# A two-helix minibinder against a putative O-methyltransferase

The target is a putative O-methyltransferase from Actinomycetes.

Target sequence: MTPELLGFLERLYADGRDVDARRPDRLDRRRNLEPESAALLRSLVAGANPATVLELGTSNGYSTIWLADVVALTTVDNDPRRSADAAENLHAAGVSDRVRRIVADGAEILAGSGDGEWEFIFLDAERSLYVDWWTELQRTLAVNGLLVVDNVLSHADQVAEFRALVDTAEGFRSLVLPVGAGLLVIARQD

Starting binder: DEELLELLRELIREFLEEMDELDESGDDSEDARAARRAAFQNFVFVAAELASLIEEEQRRRRRRR

The predicted pose of the binder on its target:
């Protein structure tokens, strides 16, 4: 990663914190991936070297830029304003040509995806949706692919039902990495 | 106990440092890609072992009052 890109990401993260500090309601706060978790996410992707990468939950593009440094990816958000903010940040970071942005419902993207289409999936969207997405996540994740989920320790109550589905799914293994807000890593074995 | 969690955090830190060193080389050769994949595979293997031990200890604690 170039020093210029790292400096941009540091400013983008700090800007997100300033926005959160101005919002007294914690539910309205921007919830960017913590920098150490972002570094781990980038390293997992670099090591796995996936040909097809899906991000569900673009927000302002912070995690998208970390991923785009090492891979080309598709990122999906259902809010056109968040996607437009991300477009500006992707352009400023110089990675727009590596990112396909889609404004759509995540469920529609997953339903339209082929079996095993995604070798790497990152979930950073509304956590109440993950239970509904699980059947299609299982189908569309490639064998030996990785599904990574943010905020599983900080928002454990919101992902508890989803984690129970993952824990009982045949052919899937998972582990929690205690970095930042908690990263759940799910591997499809067959 | 928190000892297993700290071991997992140290493993994560070491993995990040190793990947940063490989990234700083700027080498995009097949040997460099193989080195990144080997670091990743080792990390995933050891992290899964530690996570299994942590889960087992947590189950024992829940069975205790």
């Amino acid at each position: 990663m170039t020093p210029e890109l790292l400096g941009f990401l540091e400013r983008l993260y700090a800007d997100g914190r300033d926005v959160d500090a101005r919002r007294p309601d914690r539910l309205d706060r921007r919830r960017n991936l913590e920098p150490e978790s972002a570094a781990l996410l980038r390293s997992l992707v670099a090591g796995a070297n996936p040909a097809t990468v899906l991000e569900l939950g673009t927000s302002n593009g912070y995690s998208t830029i970390w991923l785009a440094d090492v891979v080309a990816l598709t990122t999906v958000d259902n809010d056109p304003r968040r996607s437009a903010d991300a477009a500006e940040n992707l352009h400023a970071a110089g990675v727009s040509d590596r990112v396909r942005r889609i404004v759509a419902d995540g469920a529609e993207i997953l339903a339209g995806s082929g079996d095993g289409e995604w070798e790497f999936i990152f979930l950073d969207a509304e956590r109440s949706l993950y239970v509904d997405w699980w059947t299609e996540l299982q189908r569309t994740l490639a064998v030996n692919g990785l599904l990574v989920v943010d905020n599983v320790l900080s928002h454990a109550d919101q992902v508890a039902e989803f984690r129970a589905l993952v824990d009982t799914a045949e052919g899937f293994r998972s582990l929690v990495l205690p970095v930042g807000a908690g990263l759940l890593v799910i591997a499809r074995q067959d | 106990d928190e000892e297993l969690l700290e071991l997992l955090r140290e493993l994560i830190r070491e993995f990040l440092e190793e990947m940063d060193e490989l990234d700083e080389s700027g080498d995009d050769s097949e040997d460099a890609r193989a080195a990144r994949r080997a670091a990743f595979q080792n990390f995933v293997f050891v992290a899964a072992e530690l996570a299994s031990l942590i889960e087992e200890e947590q189950r024992r604690r829940r069975r205790r009052r």

All structures and binding effects described here are predicted by computation, not measured in a laboratory.

## The surface around the target's Leu40 and Pro178

The starting binder serves as the reference. I12V shortens its Ile12, which lies in the first helix against the target's Leu40, Leu177 and Pro178. The variant scores below the reference. Val12 keeps Leu40 and meets the target's Val179, but loses Leu177 and Pro178, so isoleucine's extra carbon probably helps span this nonpolar patch.

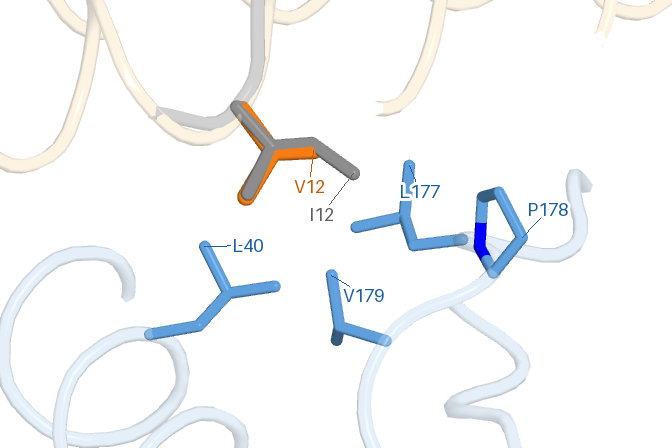
I12V beside the target's Leu40, Leu177, Pro178 and Val179, with the old side chain gray, the new one orange and target residues blue. Throughout, dashed lines are the polar contacts of just the one model drawn; the description keeps to bonds found in a majority of the models.

F15Q+F40L replaces an aromatic ring in each binder helix. Phe15 rests on the target's Leu40 and Ser43, while Phe40 covers its Leu44, Gly47, Ala48 and Leu146. By the model, this variant is far less likely to bind, and it finds no reliable placement. Lost nonpolar surface is a plausible cause, though the two substitutions cannot be separated.

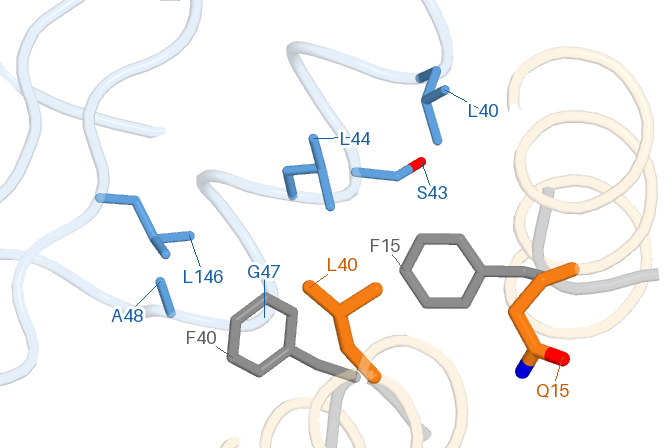
F15Q+F40L laid onto the reference pose, near the target's Leu40, Ser43, Leu44, Gly47, Ala48 and Leu146.

F15N+D23N pairs another replacement of Phe15 with one at binder Asp23, which forms a salt bridge with the target's Arg42 and a hydrogen bond to its Met1 backbone. The modelled interface deteriorates sharply, leaving the binder's position uncertain. Asparagine offers neither the ring nor the charge, and either loss may contribute.

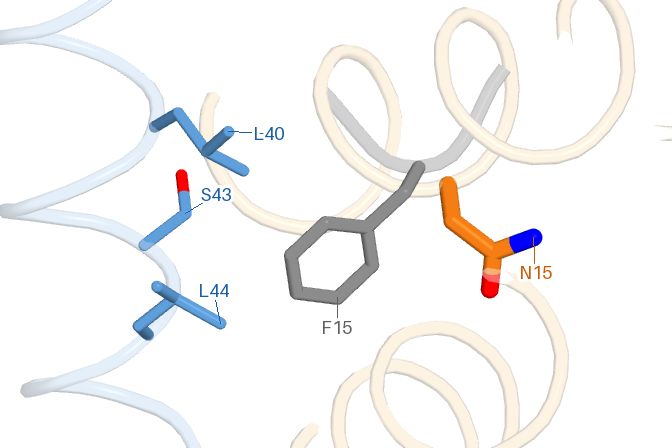
F15N laid onto the reference pose, with the target's Leu40, Ser43 and Leu44.

L8R exchanges binder Leu8, which leans on the target's Pro178, for arginine. This substitution alone is predicted to destabilize the complex severely, and no dependable arrangement emerges. A proline ring suits a nonpolar partner, whereas arginine probably brings a charge that is costly to shield from water.

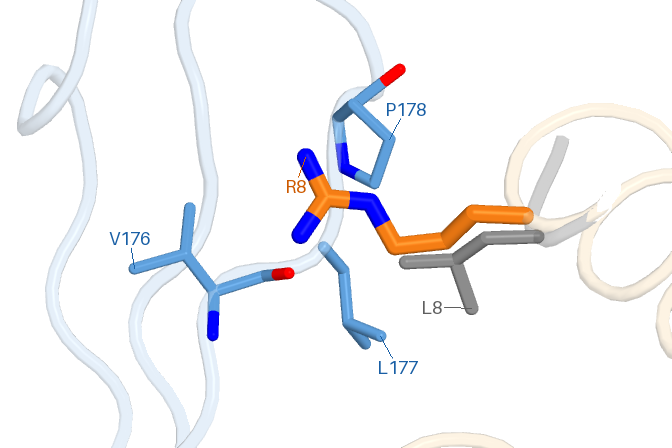
L8R laid onto the reference pose, beside the target's Val176, Leu177 and Pro178.

## The stretch around the target's Ser43 and the strand opposite

L5V+M19F alters binder Leu5, which grazes the target's Pro178, and Met19, which lies across its Ser43 and Ala46. The variant is inferior by the score. Yet Val5 settles against Pro178, Phe19 extends the old contacts to the target's Gly47, and binder Arg9 gains a hydrogen bond to the Pro178 backbone. These contacts do not explain the decline; more contact need not mean a better fit.

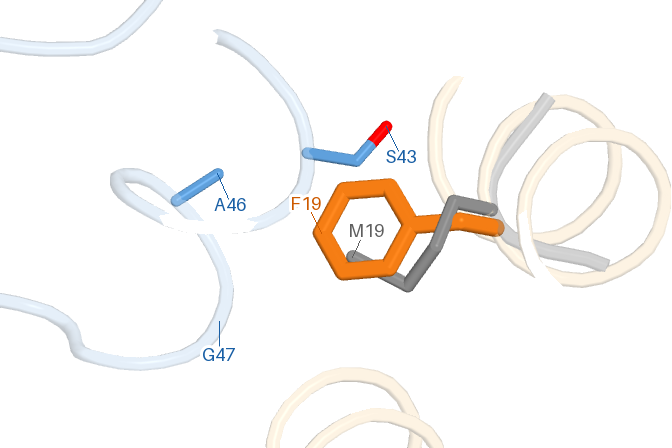
M19F with the target's Ser43, Ala46 and Gly47.

L8F+F40I enlarges the binder residue on the target's Pro178 and shrinks the one covering its Leu44, Gly47, Ala48 and Leu146. The result scores far below the reference, and the model cannot place it with confidence. Both positions remain hydrophobic, which suggests that shape matters at one or both.

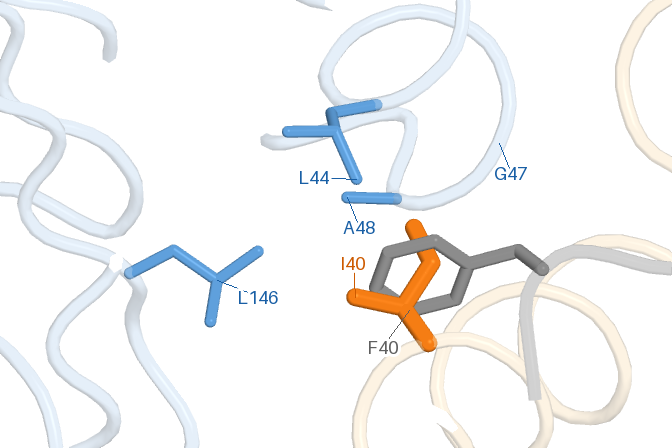
F40I near the target's Leu44, Gly47, Ala48 and Leu146.

E3L+M19E+V46R changes binder Met19, the partner of the target's Ser43 and Ala46, together with Glu3 and Val46, neither of which contacts the target consistently. The model makes binding much less likely and gives no trustworthy geometry. A carboxylate pressed against a largely nonpolar surface is a reasonable suspect, although the other substitutions may share the responsibility.

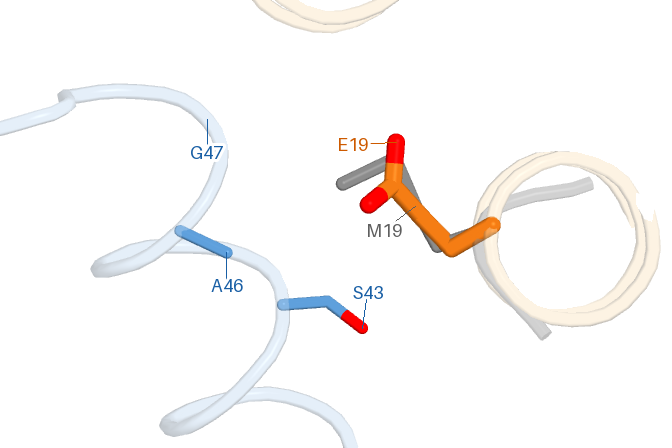
M19E beside the target's Ser43, Ala46 and Gly47.

L5F+R9M+I12V alters the binder's cluster around the target's Pro178: Leu5 brushes it, Arg9 rests against it, and Ile12 touches it along with Leu40 and Leu177. The modelled interface deteriorates greatly, and the docking becomes unreliable. Since I12V alone costs less, the substitutions at positions 5 and 9 appear, singly or together, to add to the damage.

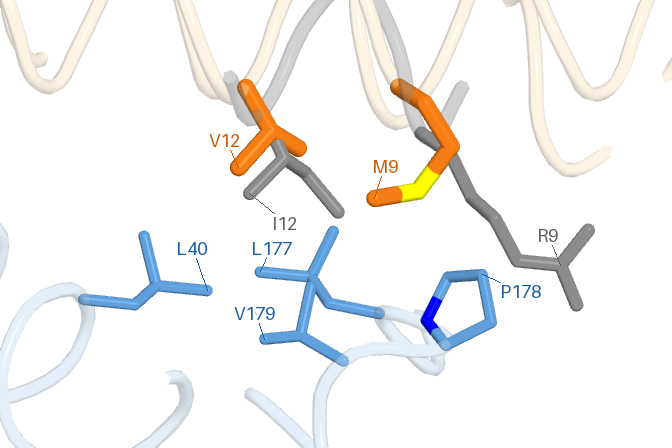
R9M and I12V near the target's Leu40, Leu177, Pro178 and Val179.

M19N+D23Q places amides at binder Met19, over the target's Ser43 and Ala46, and at Asp23, which engages its Met1 and Arg42. The pair is predicted to destabilize the complex strongly, with no well-defined binding mode. A nonpolar contact and a charge pair on successive helical turns are probably weakened at once.

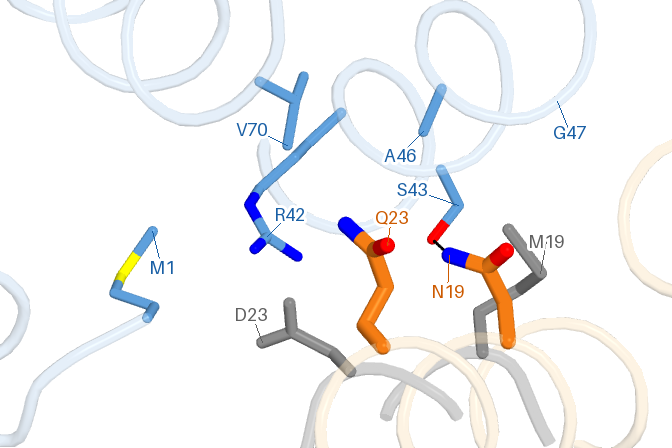
M19N+D23Q with the target's Met1, Arg42, Ser43, Ala46, Gly47 and Val70.

## The binder's second helix

Q58R adds a positive charge near the binder's C terminus, where Gln58 has no lasting contact with the target. The variant scores about level with the reference. Arg58 finds no partner either, as expected of a position that probably faces solvent.

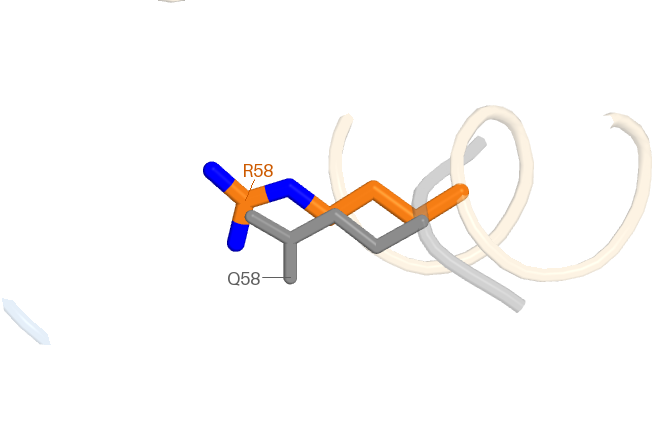
Q58R, with no target residue near enough to draw.

F43Y adds a hydroxyl to binder Phe43, whose ring sits among the target's Leu40, Leu44 and Leu177. By the model, the variant is less likely to bind. The binder takes a different pose, in which Tyr43 has no stable contact with the target. Leucine side chains cannot hydrogen-bond to a hydroxyl, so the original site presumably accommodates tyrosine poorly.

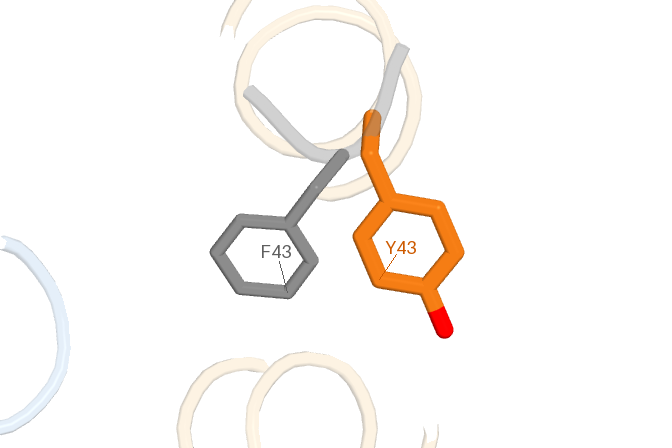
F43Y with the reference laid onto the variant's pose and no target residue within drawing range.

## Along the binder's first helix

R9T+L16K+D23N alters binder Arg9 on the target's Pro178, Leu16 on its Ala39 and Leu40, and Asp23 at its Met1 and Arg42. The variant is inferior to the reference by the score. Thr9 loses contact and Asn23 only skims the target's Ala46, while Lys16 keeps leucine's partners, probably through its hydrocarbon stem. Binder Phe15 gains the target's Leu44, and binder Asp20 takes over the salt bridge to Arg42. This substitute pairing may limit the loss.

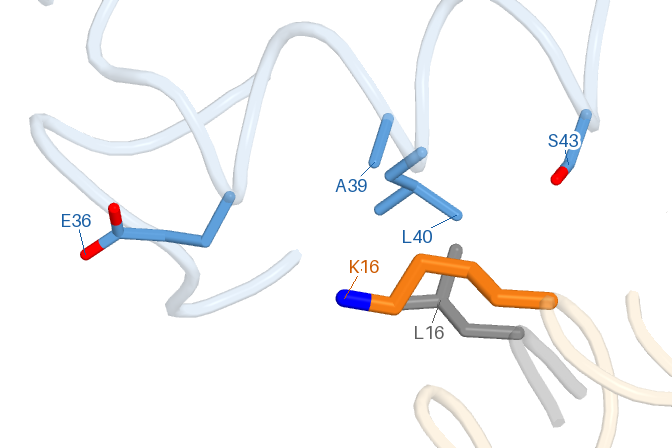
L16K beside the target's Glu36, Ala39, Leu40 and Ser43.

F15T, on its own, removes the binder ring that rests on the target's Leu40 and Ser43. The score is essentially unchanged, and the reference stays. The pose differs, however, and Thr15 does not hold on to the target. Phe15 is thus not indispensable to the score, although it may help define the original arrangement.

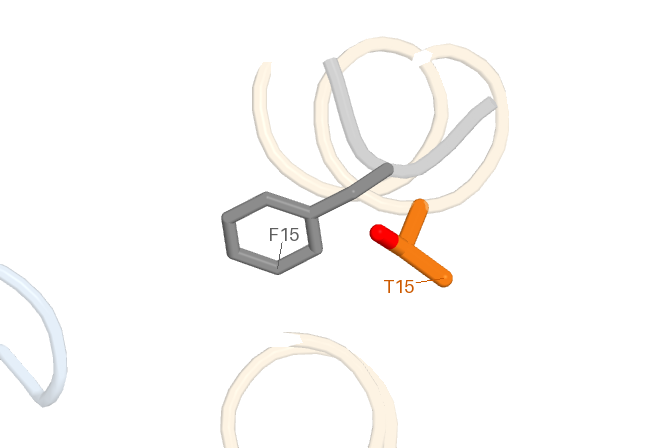
F15T with the reference laid onto the variant's pose and no target residue close enough to show.

L5E+I12M+M19E changes binder Leu5 at the edge of the target's Pro178, Ile12 on its Leu40, Leu177 and Pro178, and Met19 on its Ser43 and Ala46. The variant falls far below the reference in score and has no convincing placement. Two new carboxylates beside nonpolar contacts could account for this, so methionine at position 12 cannot be judged separately.

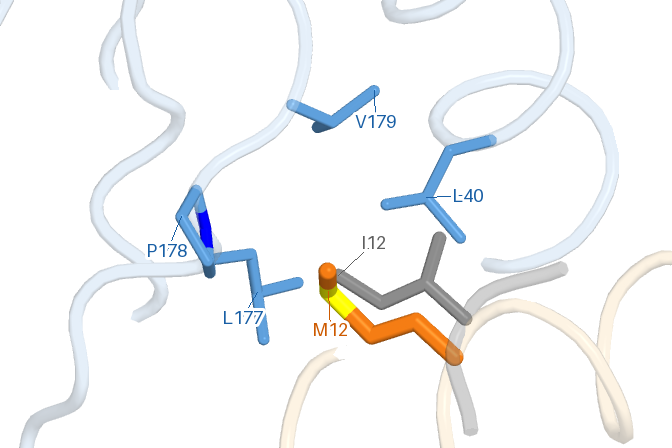
I12M near the target's Leu40, Leu177, Pro178 and Val179.

## The binder's loop and the margins of the interface

S29G+E55K alters Ser29 in the binder's loop and Glu55 in its second helix, neither in regular contact with the target. The modelled interface improves, and this variant becomes the reference. Gly29 remains clear of the target, while Lys55 donates a hydrogen bond to the backbone of the target's Ser174. That bond may help, as may the charge reversal near the target's Asp167 or glycine's freedom in the loop.

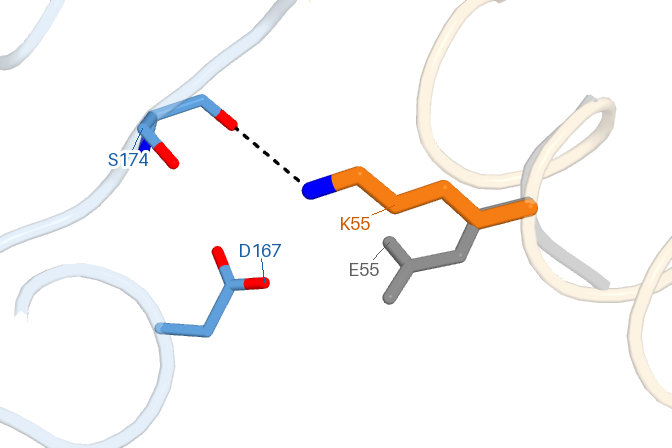
E55K with the target's Asp167 and Ser174.

D23E lengthens the binder acid that pairs with the target's Arg42 and Met1 backbone. The substitution is predicted to stabilize the complex and is carried forward. Glu23 keeps both interactions, though it also approaches the like charge of the target's Asp69. The added methylene may let the carboxylate reach its partners with less strain.

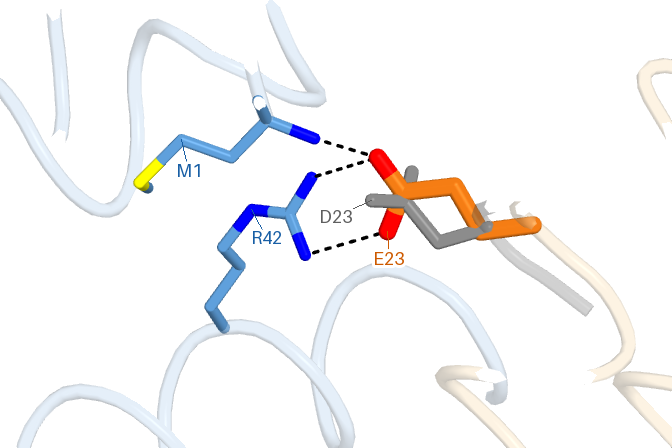
D23E with the target's Met1 and Arg42.

L5S+F15N makes two binder positions small and polar: Leu5, at the fringe of the target's Pro178, and Phe15, on its Leu40 and Ser43. The variant is markedly inferior by the score. In a changed pose, Ser5 hydrogen-bonds to the backbone of the target's Glu36 and touches its Val179, while Asn15 loses contact. The new polar bond apparently cannot make up for the disrupted packing.

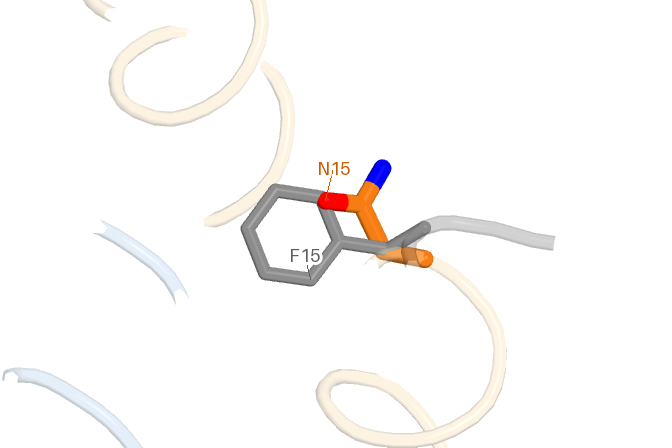
F15N with the reference laid onto the variant's pose and no target residue near enough to appear.

L7A+R33V+V44M changes binder Leu7 and Arg33, which have no persistent target partners, and Val44, which lightly touches the target's Leu175. By the model, the variant is more likely to bind, and it becomes the reference. Ala7 stays out of contact, Val33 brushes the target's Asn49, and Met44 makes light contact with its Leu44, Leu146, Leu175 and Val185. Flexible methionine may fill this hydrophobic patch better, but the gain belongs to the three substitutions together.

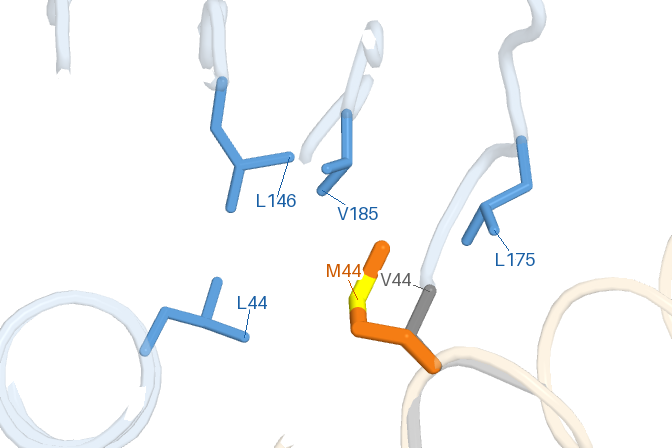
V44M among the target's Leu44, Leu146, Leu175 and Val185.

## The interface as a whole

This last variant is the best overall. It carries L7A+D23E+S29G+R33V+V44M+E55K, scores far above the starting binder and has a confidently predicted interface.

Final binder: DEELLEALRELIREFLEEMDELEESGDDGEDAVAARRAAFQNFMFVAAELASLIKEEQRRRRRRR

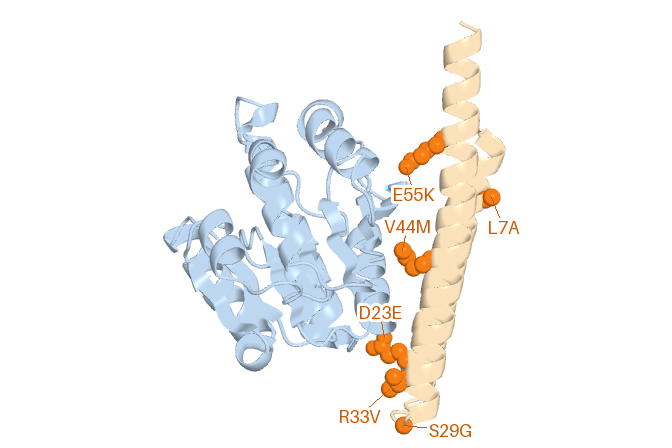
The final complex, with the target pale blue, the binder pale orange and side chains that differ from the start as orange spheres.

The predictions favor a nonpolar face across both binder helices. In the first, Leu8 and Arg9 meet the target's Pro178, Ile12 its Leu40 and Leu177, Phe15 its Leu40 and Ser43, Leu16 its Ala39 and Leu40, and Met19 its Ser43 and Ala46. In the second, Phe40 covers the target's Leu44, Gly47, Ala48 and Leu146, Phe43 meets its Leu44 and Leu177, and Ala51 rests on its Leu175.

At the margin, the model favors an acid at binder position 23, glutamate over aspartate, facing the target's Arg42 and Met1 backbone. Met44 and Lys55 belong to improved variants, but neither is tested alone or is among the firm contacts of the final complex.

In the binder, the predictions argue most directly against arginine at position 8, the shorter valine at 12 and a hydroxyl on the ring at 43. Combined substitutions also caution against polar residues at 19, aliphatic replacements at 40 and amides at 15 or 23. The favored designs keep the central hydrophobic side chains intact and adjust length and charge around them.